Interviewer: The target is a type II toxin-antitoxin system RelE/ParE family toxin from Pseudomonadota: MPELEWTELARADLLAIVDYISDDNPDAAQRLKDDIEAKTAKLSEYPKLYRPGRILGTRELVVWANYVIVYSEDPFVVRILRVLHAAQQWPPAAAVSSSNPASQ

The starting antibody Fv is: VH: EVQLLESGGGLVQPGGSLRLSCAASGFIISLFYMSWVRQAPGKGLEWVSTIDVFEDDTYDAESVKGRFTISRDNSKNTLYLQMNSLRAEDTAVYYCAKEKVSVSNNQPNYHLDPWGQGTLVTVSS VL: QSALTQPRSVSGSPGQSVTISCTGTRSNIGDSDGVSWYQQHPGKAPKVIIYDVSKRPSGVPDRFSGSKSGNTASLTISGLQAEDEADYYCSAWENYRWLFGGGTKVTVL

Backbone model:
């Protein structure tokens, strides 16, 4: 069963979203963080559960209809790459031409 | 409203111990990185310690490593700084601060907002 | 020694502009967009006035602006007012450590 890893950028993405929600509703911020963590934790058991993402080599998981978790998987690791609100631009223009998903 | 309130400062002898508290309101402390920053009288700001949100890892300034321990109690929504083996140069106003995060150009960026009002620690015989 | 270098003081008359520099390294300033500036009045806690090089928190007047060129970040206060007399600190985050400049005292003449 592959290990679950979070990149620094994905952790920062999550914290920025949580901070934004927390300004109006701290309890909703906590619930979103808990839901994202619970759903991403299941990716160790079901790494191919969600469809291939917009960037080659990635997959995408949607939480609360508005939050997209971008991840990669191989036999040894599931890596959370980004946590994005649906209104954010994805993929970035530079990253669309990349053969490697952004890490770190 | 988001607020931080430090307490626990006071006069202590060299070699003594003191525990500072930082009560948070308006947000859930376990969701964010939190930091202590100090300011000696008439001097600038000096980072002391930071606790992360994911594994509760801690990062300490070299000047306090091994002597100070940052921690939090999520049930009380309170951050702590346990200060041991205190020295005269630890005399300062101690602030707690909440970290804010933004992401741009695939880079995380950080700043401290808000800060508490500070609590004075005086280490003197 | 502060990891980030600021002038000790700057001064200006009301209505003028002053600029405070903050010089670091390529890794903490040059390649980073995470520079922030803090204002501190005597006896008060620091307050963030600029983050991410050039962004203002809600409630900070637009006469405060930030920029960066190379390894030097700059805070500019235009339309200088008496209440702007304070100490100003730059900061950056590098390798899980907060770095602060030594502070700049702004005097309004």
């Amino acid at each position: 069963m592959p290990e679950l890893e979070w990149t620094e950028l994905a952790r920062a993405d999550l914290l920025a979203i949580v901070d934004y929600i927390s300004d109006d509703n701290p309890d909703a911020a906590q619930r979103l963080k808990d839901d994202i963590e619970a759903k991403t934790a299941k990716l160790s058991e079901y790494p191919k559960l969600y469809r291939p993402g917009r960037i080659l080599g990635t997959r995408e998981l949607v939480v609360w209809a508005n939050y997209v978790i971008v991840y990669s998987e191989d036999p040894f690791v599931v890596r959370i790459l980004r946590v994005l609100h649906a209104a954010q631009q994805w993929p970035p223009a530079a990253a669309v031409s990349s053969s490697n998903p952004a890490s770190q | 409203e988001v607020q931080l309130l430090e307490s626990g400062g006071g006069l202590v002898q060299p070699g003594g111990s003191l525990r500072l508290s930082c009560a948070a309101s308006g947000f859930i402390i376990s969701l964010f990185y939190m930091s202590w920053v100090r300011q000696a009288p008439g001097k600038g700001l000096e980072w002391v310690s930071t606790i992360d949100v994911f594994e509760d890892d801690t990062y300490d300034a070299e000047s306090v490593k091994g002597r100070f321990t940052i921690s939090r109690d999520n049930s009380k929504n309170t951050l702590y700084l346990q200060m041991n083996s205190l020295r005269a140069e630890d005399t300062a106003v101690y602030y707690c601060a909440k970290e804010k995060v933004s992401v741009s150009n695939n880079q995380p960026n950080y700043h401290l907002d808000p800060w508490g009002q500070g609590t004075l620690v005086t280490v003197s015989s | 020694q502060s990891a980030l270098t600021q002038p000790r003081s700057v001064s200006g008359s009301p209505g003028q502009s002053v600029t405070i520099s903050c010089t670091g390294t390529r890794s903490n300033i040059g390649d980073s967009d995470g520079v922030s500036w803090y204002q501190q009045h005597p006896g008060k806690a620091p307050k963030v006035i600029i983050y991410d090089v050039s962004k203002r928190p809600s409630g900070v007047p637009d006469r405060f602006s930030g920029s960066k060129s190379g390894n030097t970040a700059s805070l500019t206060i235009s339309g200088l007012q008496a209440e702007d007399e304070a100490d100003y600190y730059c900061s950056a985050w590098e390798n899980y450590r907060w770095l602060f400049g030594g502070g700049t005292k702004v005097t309004v003449l």

All structures and changes in binding here come from computation, not measurement.

The first candidate carries H:G26E and H:I28A, with H: and L: marking the sequentially numbered heavy and light chains, and target residues unprefixed. H:Gly26 grazes Ser22 and Pro26, while H:Ile28 rests against Pro26. Does binding rise?

Designer: No, it is predicted to fall. H:Glu26 stays peripheral, and H:Ala28 only brushes Gln30. Losing the nonpolar contact with Pro26 may outweigh a new hydrogen bond from H:Ser30 to Gln30. The starting design remains the template, the best so far.

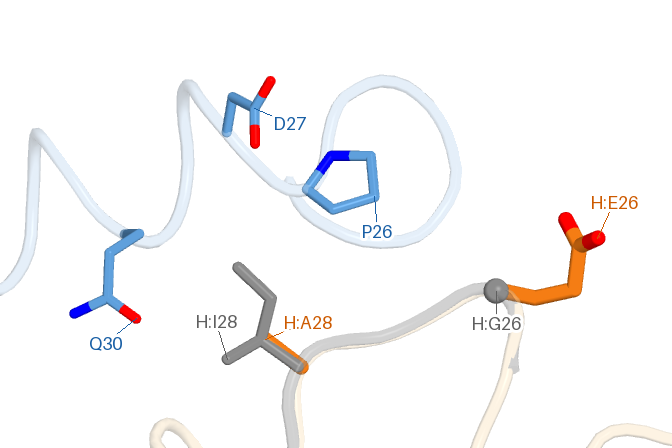
H:I28A and H:G26E near Pro26, Asp27 and Gln30, with old side chains gray, new ones orange and target residues blue. Throughout, dashed lines are the polar contacts of just the one model drawn; the description keeps to bonds found in a majority of the models.

Interviewer: Next come H:K100F and L:Y96S. H:Lys100 lies against Asp19, and L:Tyr96 skims Glu8. Is binding lost?

Designer: Yes, predicted binding declines sharply. H:Phe100 still meets Asp19, but L:Ser96 has no lasting contact. Removing a positive charge beside an aspartate could hurt, as could losing the light-chain ring.

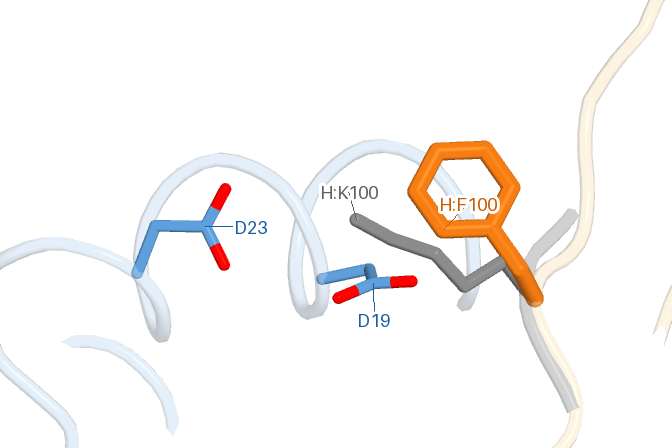
H:K100F beside Asp19 and Asp23.

Interviewer: Consider H:F27N with H:P108L. H:Phe27 lightly contacts Ser22 and Pro26, and H:Pro108 sits against Glu8 and Ala12. Does the pair push affinity up or down?

Designer: Far down, by prediction. No reliable bound arrangement emerges, so contacts cannot explain it. Possibly the phenylalanine supports CDR-H1, or the rigid proline shapes CDR-H3.

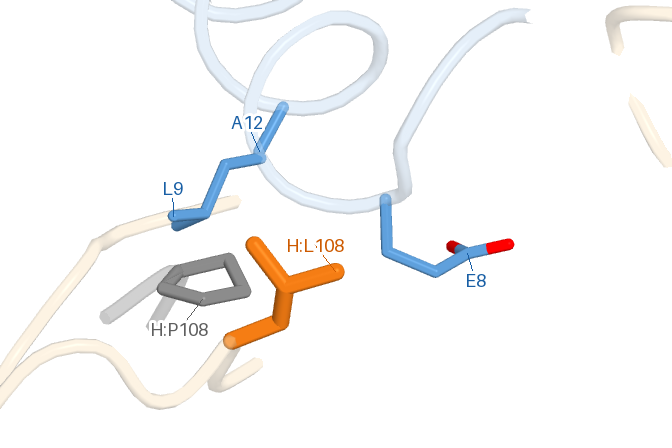
H:P108L with Glu8, Leu9 and Ala12.

Interviewer: H:G26N and H:F32Y change the peripheral glycine and a ring touching Val18, Asp19 and Ser22. Is this candidate worth synthesizing for tighter binding?

Designer: Probably not; modelled binding looks unchanged. H:Tyr32 hydrogen-bonds to Asp19 and Ser22, while H:Asn26 only grazes Pro26. The ring's Val18 contact and the salt bridge from H:Glu55 to Arg11 disappear, perhaps cancelling the gain.

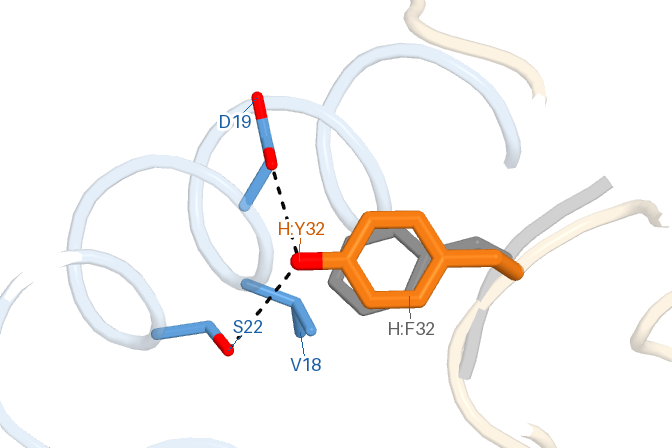
H:F32Y beside Val18, Asp19 and Ser22.

Interviewer: Now take H:V103I and H:P108F. H:Val103 contacts Leu9 and Ala12, next to the proline on Glu8 and Ala12. Tell me whether binding rises.

Designer: No, computed binding falls. H:Phe108 spreads across Leu9, Ala12, Asp13 and Ala16, H:Ile103 loses steady contact, and the antibody shifts. New polar contacts form with Glu8, Asp19 and Asp23, but H:Phe32 leaves Val18, H:Val101 leaves Ala12, and H:Lys98 loses its salt bridge to Asp19. The added bulk probably disturbs a close fit against this helix.

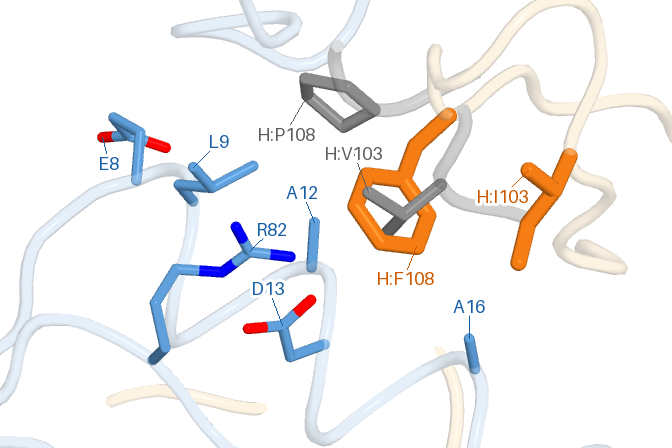
H:P108F and H:V103I near Leu9, Ala12, Asp13 and Ala16.

Interviewer: H:L31V shortens a leucine nestled among Val18, Ala29, Gln30 and Lys33, and H:V103L lengthens the valine on Leu9 and Ala12. Is binding lost?

Designer: Yes, a large decline is predicted. H:Val31 no longer reaches Ala29, and H:Leu103 moves to Asp13. H:Phe54 trades Leu15 for Trp6, and H:Asp52 replaces H:Glu55 at Arg11. Both substitutions appear to spoil nonpolar packing, so staying hydrophobic may not suffice when shape changes.

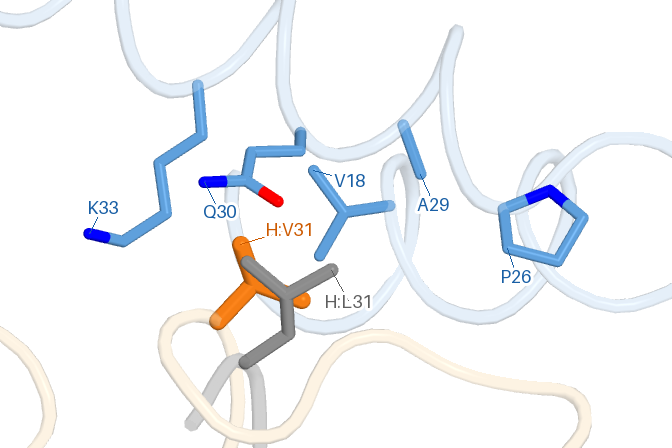
H:L31V among Val18, Ala29, Gln30 and Lys33.

Interviewer: H:L31D replaces that same nestled leucine, and H:E55D shortens the acid paired with Arg11. In your opinion, does affinity go up or down?

Designer: Down, and steeply, in the prediction. The complex is too uncertain to assign contacts. Burying a carboxylate beside Val18 and Ala29 is plausibly costly, though the pair does not isolate that effect.

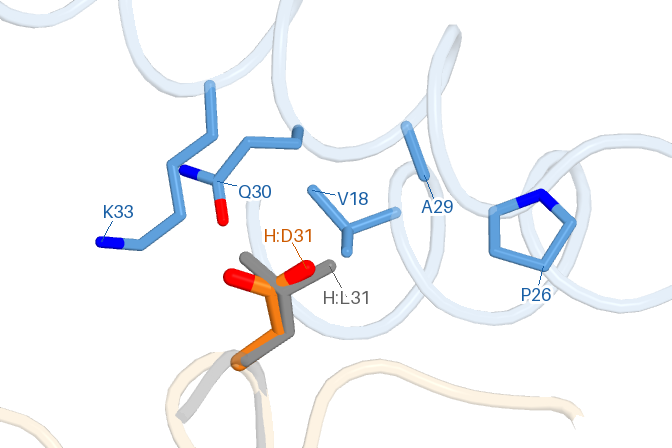
H:L31D laid onto the template's pose near Val18, Ala29, Gln30 and Lys33.

Interviewer: What about H:L31P with H:K100D, replacing the leucine beside Val18 and Ala29 and the lysine on Asp19? Is it worth making for tighter binding?

Designer: No, it is expected to bind far worse. Again there is no dependable pose to interpret. Proline could distort CDR-H1, and the new aspartate could repel Asp19.

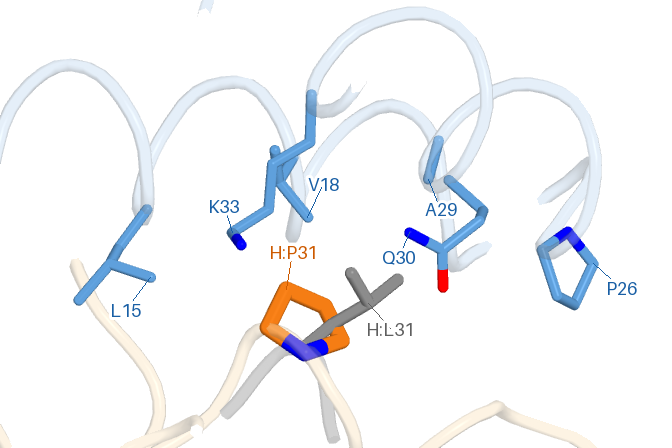
H:L31P laid onto the template's pose near Val18, Ala29, Gln30 and Lys33.

Interviewer: The next pair is H:S30R and H:Y110I. H:Ser30 just reaches Gln30, and H:Tyr110 brushes Glu8 and Ala12. Does binding rise?

Designer: Yes, predicted binding rises. H:Arg30 lies along Gln30, hydrogen-bonds to it and forms a salt bridge with Asp34. H:Ile110 makes no stable contact, and H:Pro108 leaves Glu8. Arginine's reach and charge offer a plausible explanation, although its effect is not isolated. Both substitutions enter the template.

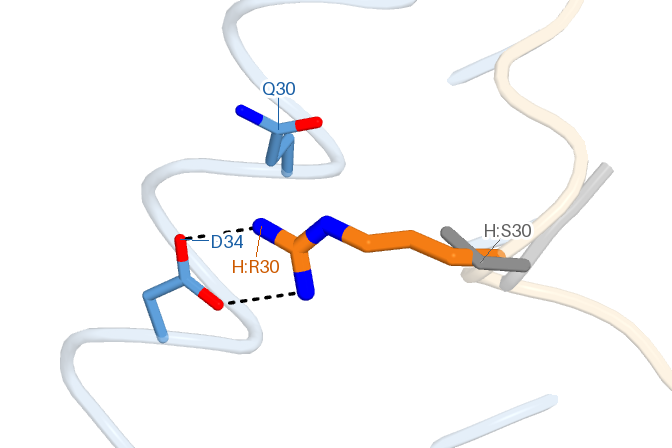
H:S30R beside Gln30 and Asp34.

Interviewer: H:E99L comes with H:I110Y, which restores the tyrosine. Neither H:Glu99 nor H:Ile110 touches the target consistently. Is binding lost?

Designer: No, the model shows a gain, and this becomes the template. H:Tyr110 now hydrogen-bonds to Glu8, which isoleucine's side chain cannot do, and H:Phe54 gains contact with Leu14. H:Leu99 has no steady target contact, so any contribution is probably indirect, perhaps through loop shape.

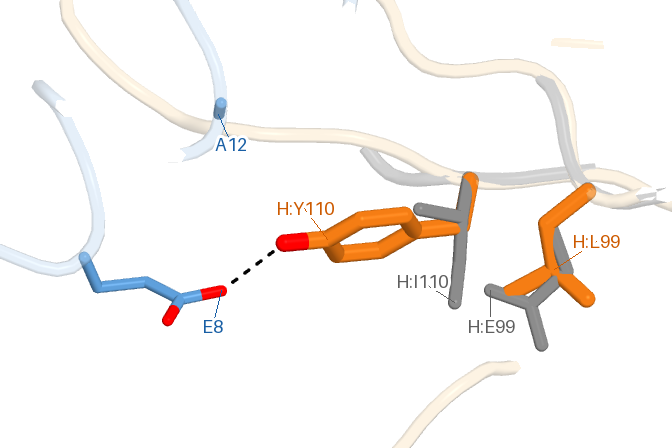
H:I110Y and H:E99L with Glu8 and Ala12.

Interviewer: H:G26T and H:F27P alter two residues that skim Ser22 and Pro26. Which way do they push affinity?

Designer: Neither direction, it seems from the prediction. Both new residues settle against Pro26, but H:Ile28 loses Pro26 and Gln30, and H:Leu31 loses Lys33. The loop seems merely to redistribute its contacts, and the template stays.

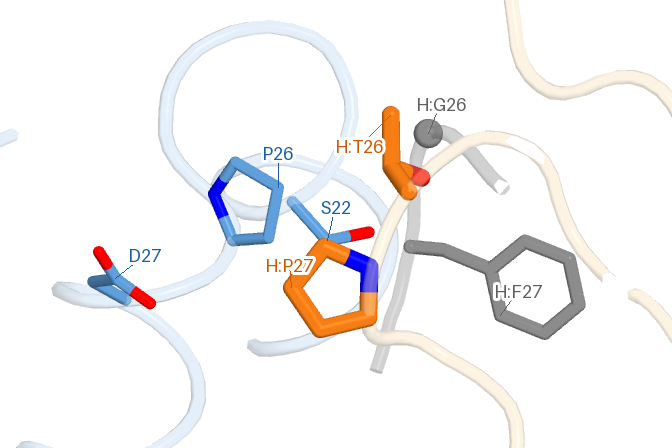
H:F27P and H:G26T near Ser22, Pro26 and Asp27.

Interviewer: H:V53A trims a valine touching Leu15, and H:E55D shortens the acid bridging to Arg11. Is this candidate worth synthesizing for tighter binding?

Designer: Yes, likely worth it, since computed binding improves. H:Ala53 keeps Leu15 and adds a backbone hydrogen bond to Lys33. H:Asp55 retains the Arg11 salt bridge, and H:Asp52 adds another. Shorter side chains may let CDR-H2 sit closer. Both substitutions join the template. Aspartate's acceptance here also points toward H:L31D as the problem in its earlier pairing.

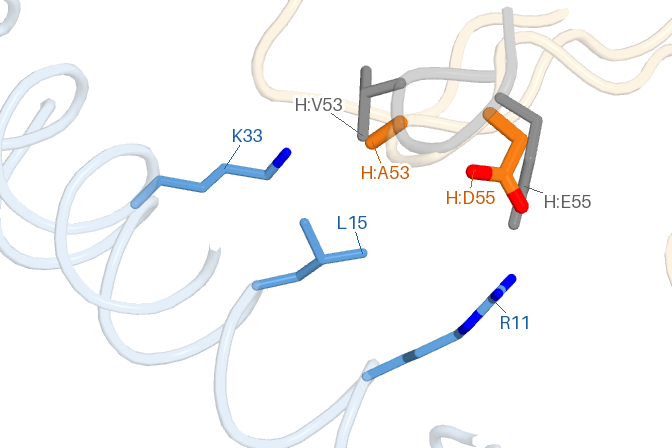
H:V53A and H:E55D with Arg11, Leu15 and Lys33.

Interviewer: Now H:F32Y is paired with H:N106H. H:Phe32 contacts Val18, Asp19 and Ser22, and H:Asn106 hydrogen-bonds to Arg82. Does binding rise?

Designer: No, it stays flat in the model. H:Tyr32 again exchanges Val18 for hydrogen bonds to Asp19 and Ser22. H:His106 gives up Arg82 to rest on Pro92, and H:Arg30 comes near the similarly charged Lys33. The new bonds may only offset these costs and that of stripping water from the hydroxyl.

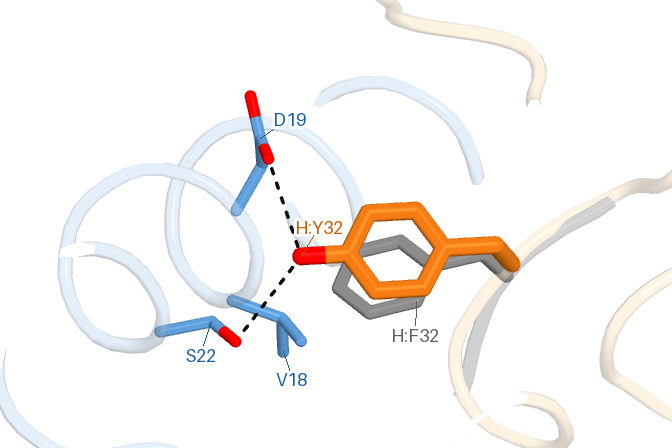
H:F32Y with Val18, Asp19 and Ser22.

Interviewer: Take H:L31M and H:F54Y. The leucine sits among Val18, Ala29, Gln30 and Lys33, and the phenylalanine covers Arg11, Leu14 and Leu15. Is binding lost?

Designer: Yes, it is predicted to decline. H:Met31 keeps the same neighbours, but H:Tyr54 retains only Arg11. The salt bridges to Arg11 vanish, as does the hydrogen bond from H:Arg30 to Gln30. A more polar ring may suit the leucine patch poorly, though methionine could also disturb its own loop.

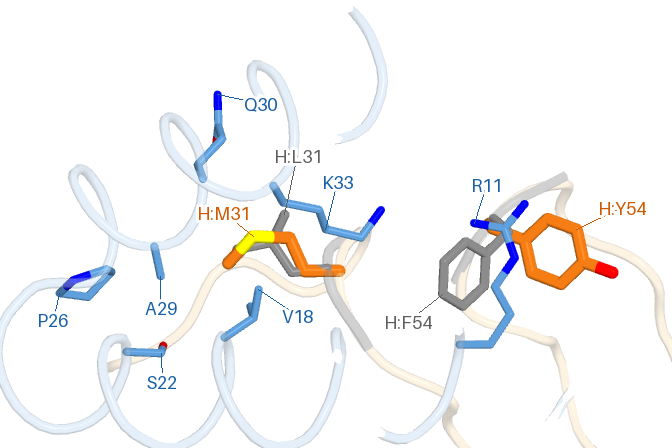
H:L31M and H:F54Y near Arg11, Val18, Ala29, Gln30 and Lys33.

Interviewer: H:F54D replaces that ring on Arg11, Leu14 and Leu15, and H:N106I replaces the asparagine bonded to Arg82. Would you say affinity moves up or down?

Designer: Down, according to the prediction. H:Asp54 forms a salt bridge with Arg11, but H:Asp52 loses its own, and position 54 no longer touches either leucine. H:Ile106 lacks steady contact, although H:Val101 gains Ala16. Swapping one salt bridge for another probably cannot repay the lost hydrophobic packing.

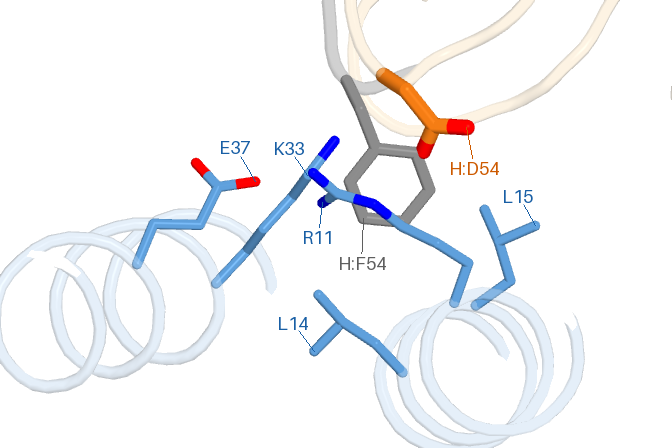
H:F54D near Arg11, Leu14 and Leu15.

Interviewer: H:G26E and H:S102Q change the glycine grazing Ser22 and Pro26 and a serine grazing Ala16. Is that worth making for tighter binding?

Designer: Probably not; predicted binding is about the same. H:Glu26 remains marginal, H:Gln102 finds no steady partner, and H:Lys100 loses the salt bridge it makes with Asp19 in the template. Both positions seem peripheral, which suggests, without proving, that H:I28A is the costly substitution in the first candidate.

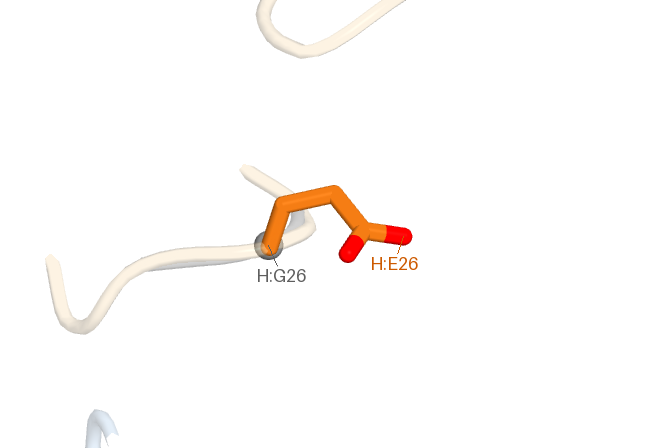
H:G26E, with no target residue close enough to be drawn.

Interviewer: With H:K100H and H:N106M, the lysine bridging to Asp19 and the asparagine bonded to Arg82 both change. Does binding rise?

Designer: No, computed binding stays level, so the template is kept. H:His100 touches Asp19 without a salt bridge, and H:Met106 lies against Leu9. The new packing may compensate, or the original polar contacts may contribute little.

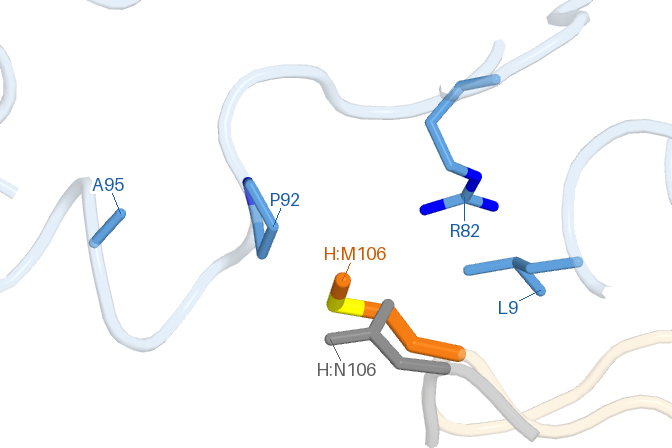
H:N106M near Leu9, Arg82 and Pro92.

Interviewer: Which design is best overall?

Designer: The one carrying H:S30R, H:V53A, H:E55D and H:E99L, with H:Tyr110 restored. It is predicted to bind far better than the start, with a confidently modelled interface. Its sequence is: VH: EVQLLESGGGLVQPGGSLRLSCAASGFIIRLFYMSWVRQAPGKGLEWVSTIDAFDDDTYDAESVKGRFTISRDNSKNTLYLQMNSLRAEDTAVYYCAKLKVSVSNNQPNYHLDPWGQGTLVTVSS VL: QSALTQPRSVSGSPGQSVTISCTGTRSNIGDSDGVSWYQQHPGKAPKVIIYDVSKRPSGVPDRFSGSKSGNTASLTISGLQAEDEADYYCSAWENYRWLFGGGTKVTVL

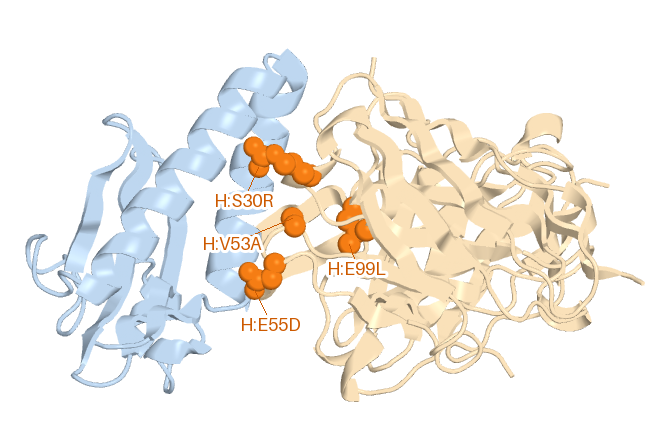
The whole final complex, with the target pale blue, the binder pale orange and side chains that differ from the start as orange spheres.

Interviewer: What does this target want from a binder?

Designer: The predictions favor closely fitted heavy-chain packing against the target's helices: H:Leu31 at Val18 and Ala29, H:Phe54 over Leu14 and Leu15, H:Ile28 on Pro26, and compact H:Val101, H:Val103 and H:Pro108 around Ala12. H:Tyr33 and a small H:Ala53 also meet Leu15, and heavy position 32 accepts phenylalanine or tyrosine.

Around that core, they favor complementary polar groups: H:Arg30 for Gln30 and Asp34, H:Asp52 and H:Asp55 for Arg11, H:Lys98 and H:Lys100 for Asp19, and H:Tyr110 for Glu8. Heavy positions 26, 102 and 106 look more permissive, and 100 tolerates histidine.

Because the substitutions come in pairs, individual preferences remain inferences. On the heavy chain, the predictions argue against replacing leucine at 31, adding polarity at 54, trimming 28, enlarging 103 or 108, and putting aspartate or phenylalanine at 100.